Researcher: The site on the antitoxin HigA from Acaryochloris mixes greasy side chains with hydroxyls and acidic groups. How does a 65-residue minibinder cover the former while satisfying the latter?

The target is: MRMHDPAHPGEILQEFYMEPYGLSARDFAKRLGVSHSTVARVVSQQTAVSADMALRLEKAVGLSAETWLGMQKNRDLWLASQADTHEEIEAIDFDQLAIAG

The starting binder is: MEEAFKVIEEFTEAVEKTKHERLKQLFLAEIDELHKELLAHPEKAEEIKQKLLLQMKIFLFKYNQ

Predicted starting complex, target first:
């Protein structure tokens, strides 16, 4: 199911797991074993959550790596769909092709 | 087993009450992920229950701010 304007993983990280507990990006990076700039870029929505980062986040905050990556997927699909719907591409008629083969 | 399914129901109900549609869909997706894992790996039921309880606590803390 495709969401309308889904949240970026960085928003969720900051709003649910950092701000309410007073954790800075520097503190959080130390706990994750990554650079401060890595966390800062994710929080500011300048970089995507990688699979490696999703696994680190799952260990640290308990939200499944699949959910982190799903957020990233949903946002990426939403932004791409706003840029171009690709209406010129026709659906392949696989039934017709199977008969011909 | 039965306890983890009960926590799934409780967390789902809490999330369904929120009026924040973007956040509702996020936590419903997490619950679904853990529900699928529970069905595939019933031997991990206690671990999955604890994951659900943690996320429910975090969710409720945010909305009780």
């Amino acid at each position: 199911m495709r969401m309308h304007d889904p949240a970026h993983p960085g928003e969720i990280l900051q709003e649910f797991y950092m701000e309410p507990y007073g954790l800075s990006a520097r503190d959080f990076a130390k706990r994750l074993g990554v650079s401060h700039s890595t966390v800062a870029r994710v929080v500011s929505q300048q970089t995507a959550v990688s699979a490696d980062m999703a696994l680190r986040l799952e260990k640290a905050v308990g939200l499944s790596a699949e959910t982190w990556l799903g957020m990233q997927k949903n946002r990426d699909l939403w932004l791409a769909s706003q840029a171009d719907t690709h209406e010129e591409i026709e659906a392949i008629d696989f039934d017709q092709l199977a008969i011909a083969g | 087993m039965e306890e983890a399914f009960k926590v799934i129901e409780e967390f789902t109900e809490a999330v369904e009450k929120t009026k924040h549609e973007r956040l509702k869909q996020l936590f419903l997706a997490e619950i679904d992920e853990l529900h699928k894992e529970l069905l595939a790996h019933p031997e991990k039921a206690e671990e999955i229950k604890q994951k659900l309880l943690l996320q429910m606590k975090i969710f409720l803390f945010k909305y009780n701010q």

Modeller: We can compare each variant with the reference, the best design so far. All structures and outcomes here are computed, not measured.

Researcher: Take E30R with K62G. Binder Glu30 hydrogen-bonds to target Ser64 and Thr67 and touches Leu63, while binder Lys62 rests against target Glu15 and Phe16. Is the pair expected to increase affinity?

Modeller: No; a large decrease is expected. No reliable bound arrangement emerges, so new contacts are unknown. Arginine probably cannot replace glutamate as a hydrogen-bond acceptor, and glycine may loosen helix 3, but their effects cannot be separated.

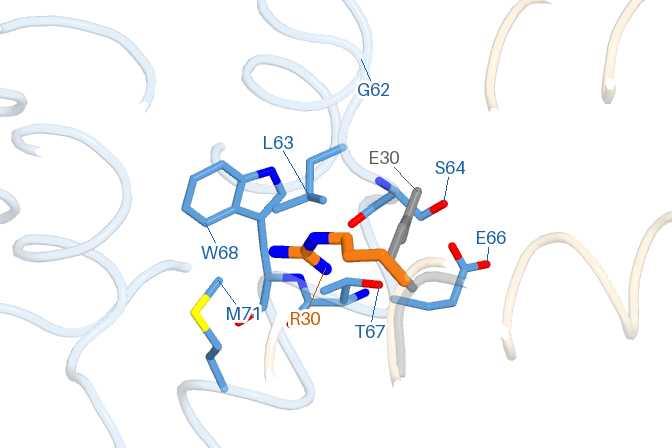
E30R laid onto the earlier pose near target Leu63, Ser64 and Thr67, with the old side chain gray, the new one orange and target residues blue. Only one of the repeated predictions is pictured each time, with dashes for its possible hydrogen bonds; the description keeps to bonds found in a majority of the models.

Researcher: In helix 2, binder Arg22 forms a salt bridge with target Glu11, touches Ala7 and bonds to the Asp5 backbone. Binder Leu26 meets target Ile12 and Met71. Which way does binding move with R22K and L26V?

Modeller: Sharply upward in the prediction, making this the reference. Lys22 keeps the salt bridge and touches target Pro6 and Ala7, though near the like-charged Arg75. Val26 keeps leucine's partners. Shorter side chains may let the helix settle better, but neither mutation can take sole credit.

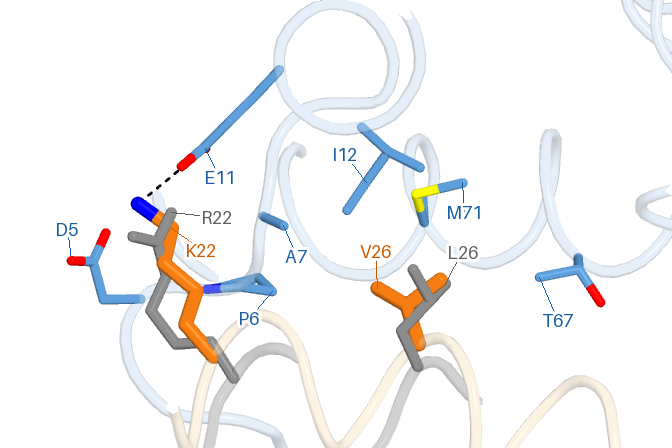
R22K and L26V beside target Ala7, Glu11, Ile12 and Met71.

Researcher: Binder Phe27 lies against target Phe16. Would F27L disrupt binding?

Modeller: No, predicted binding looks undisturbed. Leu27 only grazes target Leu63, while binder His20 gains a hydrogen bond to target Glu15. The ring seems dispensable, but without a gain Phe27 stays.

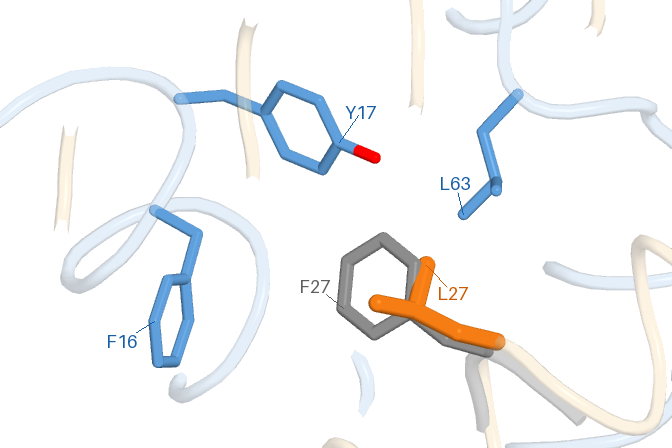
F27L with target Phe16, Tyr17 and Leu63.

Researcher: In helix 3, binder Ile58 nestles against target Phe16 and Tyr17. Does I58R help, hurt or make no difference?

Modeller: It is predicted to hurt badly. Arg58 bonds to the target's Val61 backbone but leaves both rings, and binder Phe61 loses target Pro20. A hydrogen bond apparently cannot repay the lost nonpolar packing.

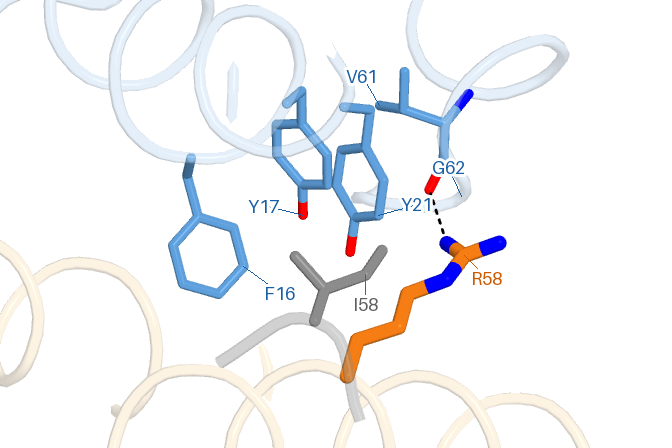
I58R among target Phe16, Tyr17 and Val61.

Researcher: Combine that Ile58 mutation, I58R, with K22L, which replaces the lysine paired with target Glu11. Does this variant show enhanced affinity over the reference?

Modeller: No, modelled affinity is greatly diminished. Leu22 touches only target Ala7, and Arg58 again trades the rings for a backbone bond. Since I58R alone is so costly, this says little about Leu22.

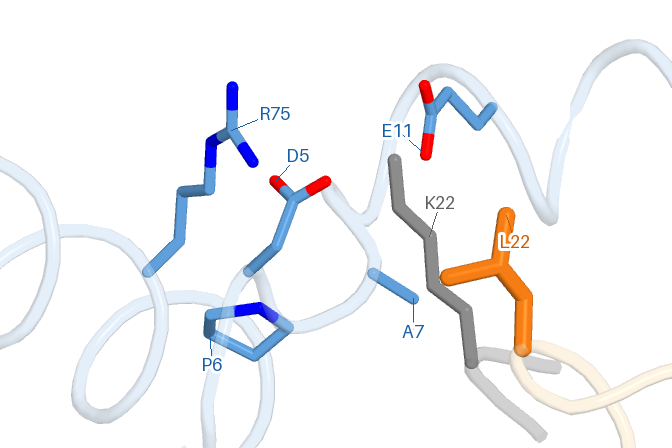
K22L near target Ala7, Glu11 and Arg75.

Researcher: E30Y and I58W put large rings where the binder bonds to target Ser64 and Thr67 and covers Phe16 and Tyr17. Should affinity increase?

Modeller: No; a steep decrease is expected, and the binder cannot be placed with confidence. Lost hydrogen bonds, crowding or both could be responsible.

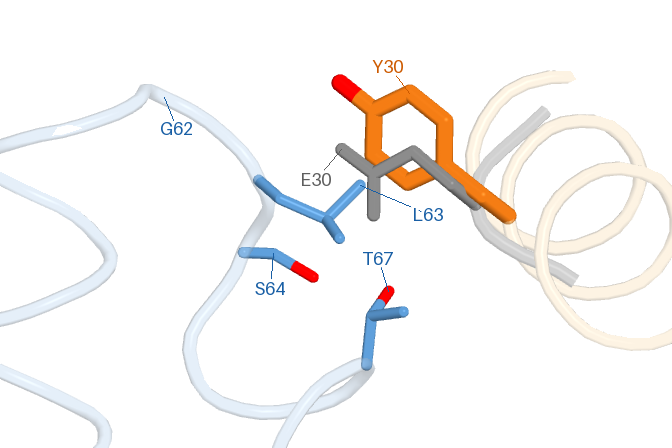
E30Y beside target Leu63, Ser64 and Thr67.

Researcher: Binder Tyr63 also touches target Phe16. Which direction does binding take with Y63M?

Modeller: Upward, as computed, so Met63 joins the reference. It still touches that ring, while binder Lys62 gains a salt bridge to target Glu19 and binder Lys22 is no longer close to target Arg75. Flexible methionine may fit the ring more easily.

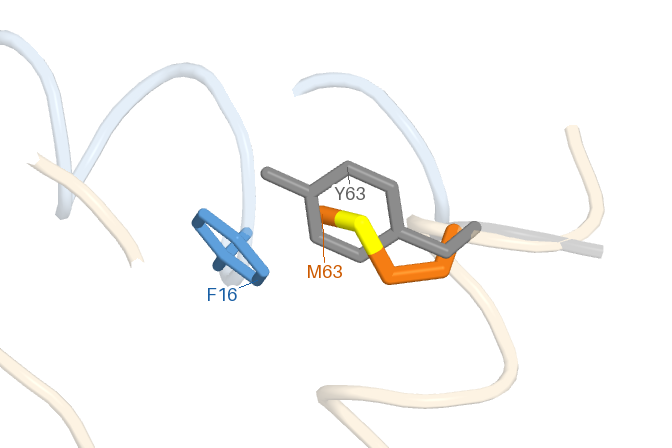
Y63M next to target Phe16.

Researcher: Binder Gln25 contacts target Met3, and binder Val26 sits on target Ile12 and Met71. Would Q25W with V26L disrupt binding?

Modeller: Yes, predicted binding weakens. Trp25 reaches target Asn74 as well as Met3, and Leu26 keeps valine's partners. However, binder Phe59 loses target Phe16, and binder Lys62 loses its salt bridge. Added bulk at either position may shift the binder.

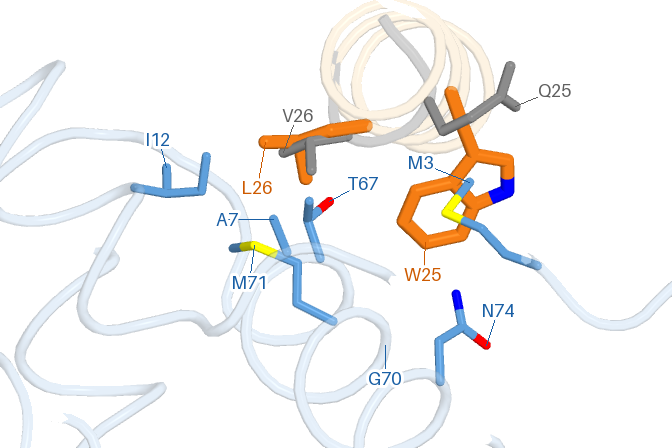
Q25W and V26L with target Met3, Ile12, Met71 and Asn74.

Researcher: Binder Glu33 lies against the like-charged target Glu66, and binder Phe61 covers target Pro20 and Tyr21. How do you rate E33Y with F61K?

Modeller: Neutral in the prediction, so neither is kept. Tyr33 touches target Ser64 and hydrogen-bonds to Glu66, Lys61 retains phenylalanine's partners, and binder Lys62 gains a salt bridge to target Glu15. Both mutations may be harmless, or their effects may cancel.

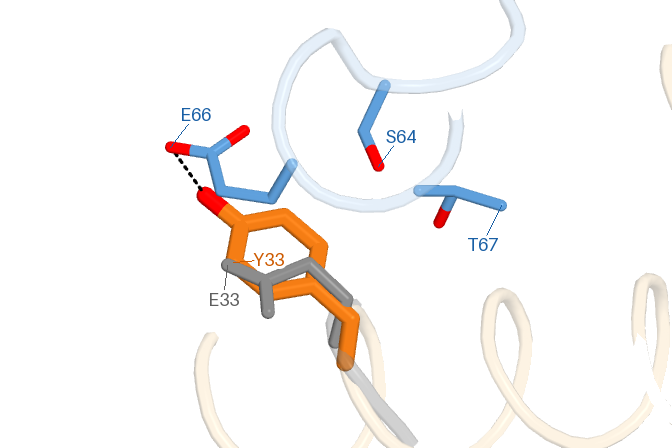
E33Y by target Ser64, Glu66 and Thr67.

Researcher: Binder Glu16, in helix 1, makes no lasting contact with the target. Does E16K enhance affinity?

Modeller: No, computed affinity is comparable, and Glu16 stays. Lysine makes no lasting contact either, which probably explains why reversing the charge matters so little.

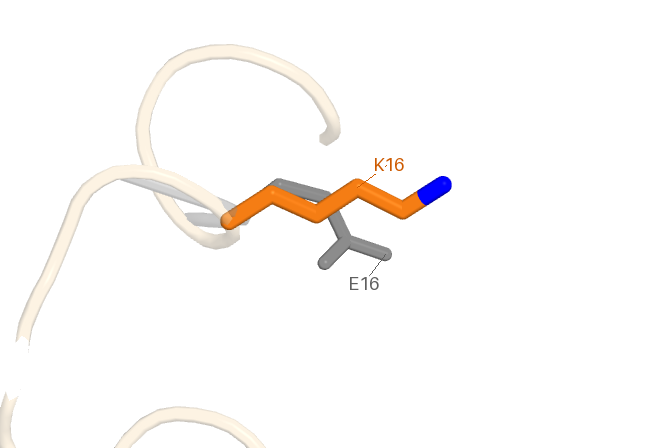
E16K, with no target residue near enough to draw.

Researcher: Binder Gln55 hydrogen-bonds to target Tyr17 and the Val61 backbone, much as binder Glu30 does to target Ser64 and Thr67. Is E30L with Q55R expected to raise affinity?

Modeller: No; a large drop is expected, with no trustworthy structure of the complex. Leucine's side chain cannot hydrogen-bond, and arginine may be too long for glutamine's place. Either could be the cause.

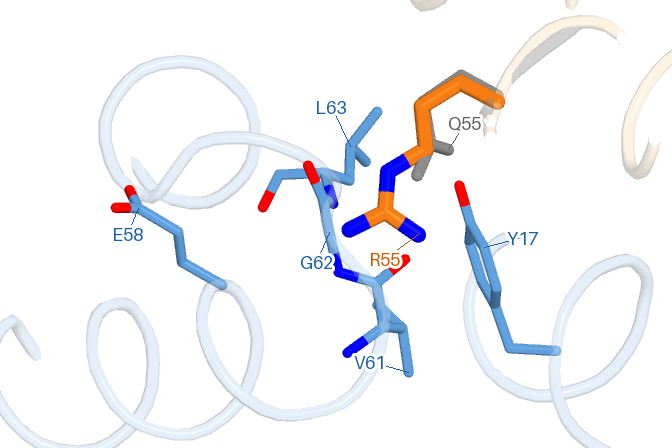
Q55R laid onto the earlier pose near target Tyr17, Val61 and Leu63.

Researcher: Binder Phe27 and Lys62 both touch target Phe16, and the lysine also meets target Glu15 and pairs with Glu19. Where does binding go with F27Y and K62M?

Modeller: Downward, by prediction. Tyr27 adds a hydrogen bond to target Tyr17, and Met62 touches target Phe16 and Pro20. But the salt bridge goes, and binder Ile58, Phe59 and Met63 all lose target Phe16. Those losses plausibly outweigh the new bond.

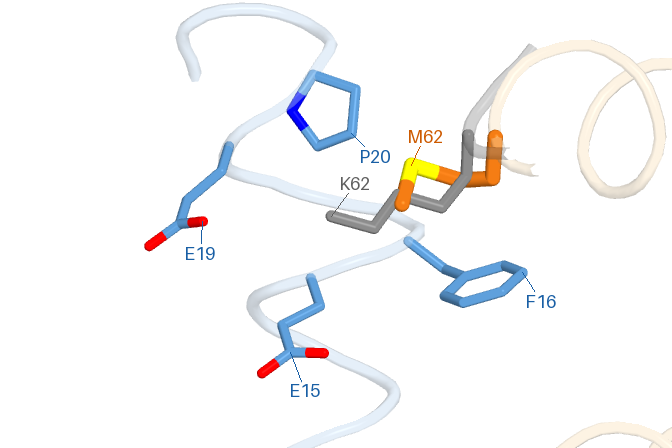
K62M among target Glu15, Phe16, Glu19 and Pro20.

Researcher: Return to binder Ile58, on target Phe16 and Tyr17. Would I58L disrupt binding?

Modeller: No, modelled binding holds level, and Ile58 stays. Leu58 keeps both rings. Binder Lys51 gains a salt bridge to target Glu58, while binder Lys62 loses its own. Unlike arginine, leucine preserves the nonpolar packing that seems to matter here.

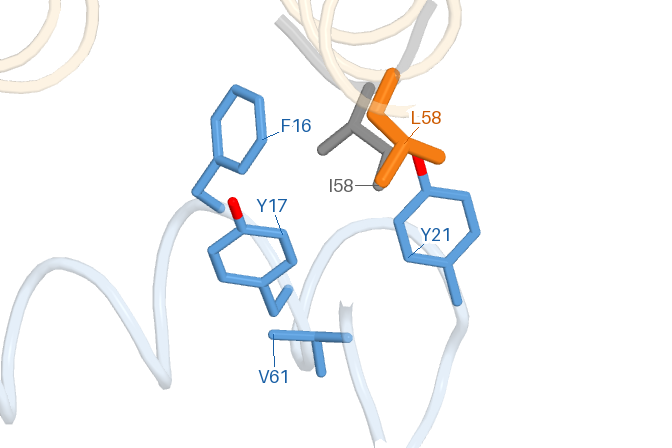
I58L with target Phe16, Tyr17, Tyr21 and Val61.

Researcher: V26Y enlarges the binder residue facing target Ile12 and Met71. Is affinity enhanced over the reference?

Modeller: No, it is predicted to diminish. Tyr26 keeps both partners, adds target Ala7, Pro9 and Trp68, and bonds to the Ala7 backbone. These richer contacts do not explain the decline, though the ring may fit only with strain.

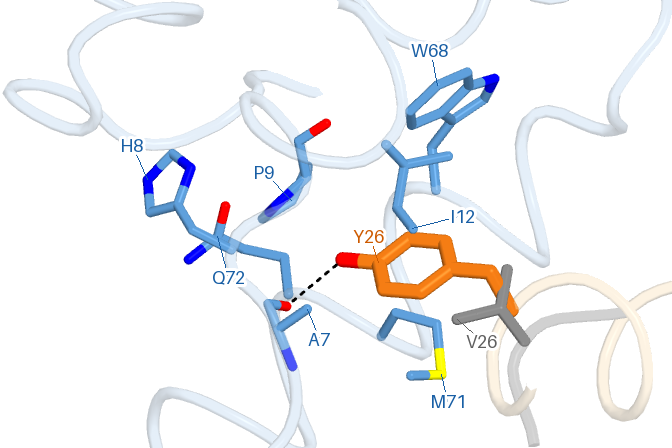
V26Y amid target Ala7, Pro9, Ile12, Trp68 and Met71.

Researcher: In the current reference, binder Lys22 pairs with target Asp5 and touches Ala7, while binder Phe27 meets target Phe16. Is K22L with F27Q helpful, harmful or neutral?

Modeller: Very harmful to computed binding. Leu22 touches target Ala7 and Ile12 but has no salt bridge, and Gln27 sets a polar amide by target Phe16. The lost charge, the added polarity or both may be to blame.

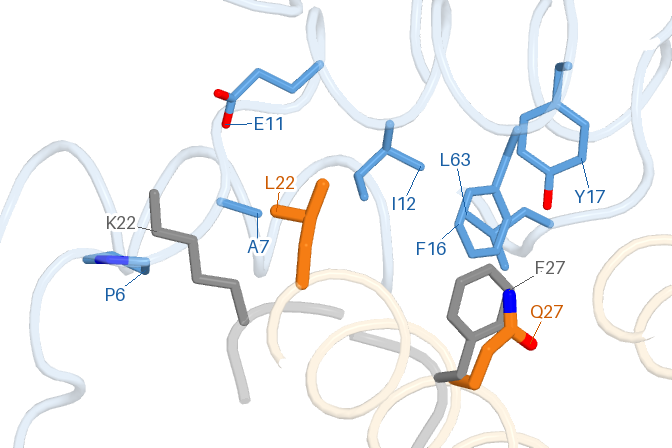
K22L and F27Q near target Ala7, Ile12 and Phe16.

Researcher: Binder Leu23 leans on target Phe16, and binder Glu33 still abuts target Glu66. Are L23A and E33F together expected to increase affinity?

Modeller: Yes, an increase is expected, and both enter the reference. Ala23 still touches target Phe16, Phe33 lies over target Ser64 and Glu66, and binder His20 hydrogen-bonds to target Glu15, though binder Lys22 again nears target Arg75. Relieving repulsion may help, but the E33Y variant removes that charge too without a net gain, so the smaller Ala23 may contribute.

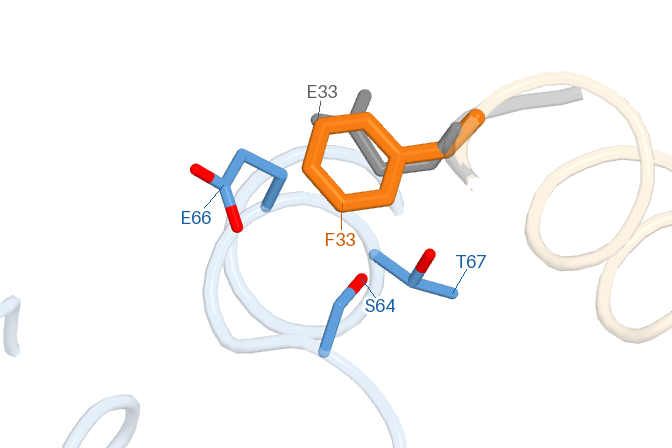
E33F beside target Ser64, Glu66 and Thr67.

Researcher: Which design ranks highest overall?

Modeller: The one carrying R22K, L23A, L26V, E33F and Y63M. It is predicted to bind far better than the start, with a confidently modelled interface.

Its sequence is: MEEAFKVIEEFTEAVEKTKHEKAKQVFLAEIDFLHKELLAHPEKAEEIKQKLLLQMKIFLFKMNQ

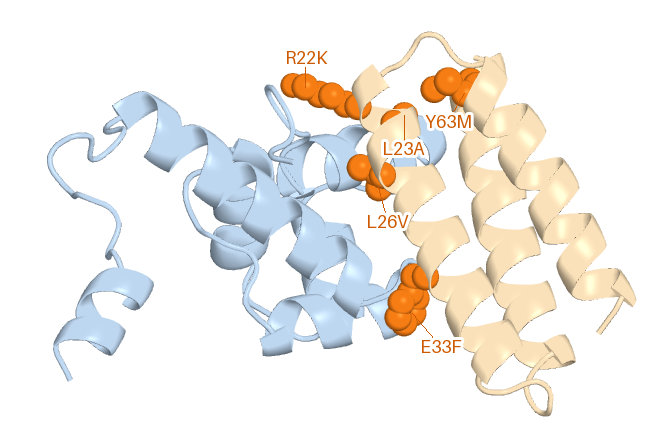
The final complex, with the target pale blue, the binder pale orange and side chains that differ from the start as orange spheres.

Researcher: What does this target want from a binder?

Modeller: The predictions favor nonpolar cover for target Phe16 and Tyr17, with isoleucine or leucine at binder position 58, methionine at 63, and phenylalanine or leucine at 27. They favor compact valine at 26, against target Ile12 and Met71, and alanine at 23 together with phenylalanine at 33.

The polar preferences rest on paired mutations and are less certain. They point to keeping binder Glu30 for target Ser64 and Thr67, binder Gln55 for target Tyr17 and the Val61 backbone, and binder Lys22 and Lys62 for the target's acidic Asp5, Glu11 and Glu19.

The predictions argue against arginine at binder position 58, tyrosine at 26 and replacing Glu30, since every variant lacking it loses a reliable bound arrangement. Extra contacts alone are no reason to choose a larger side chain.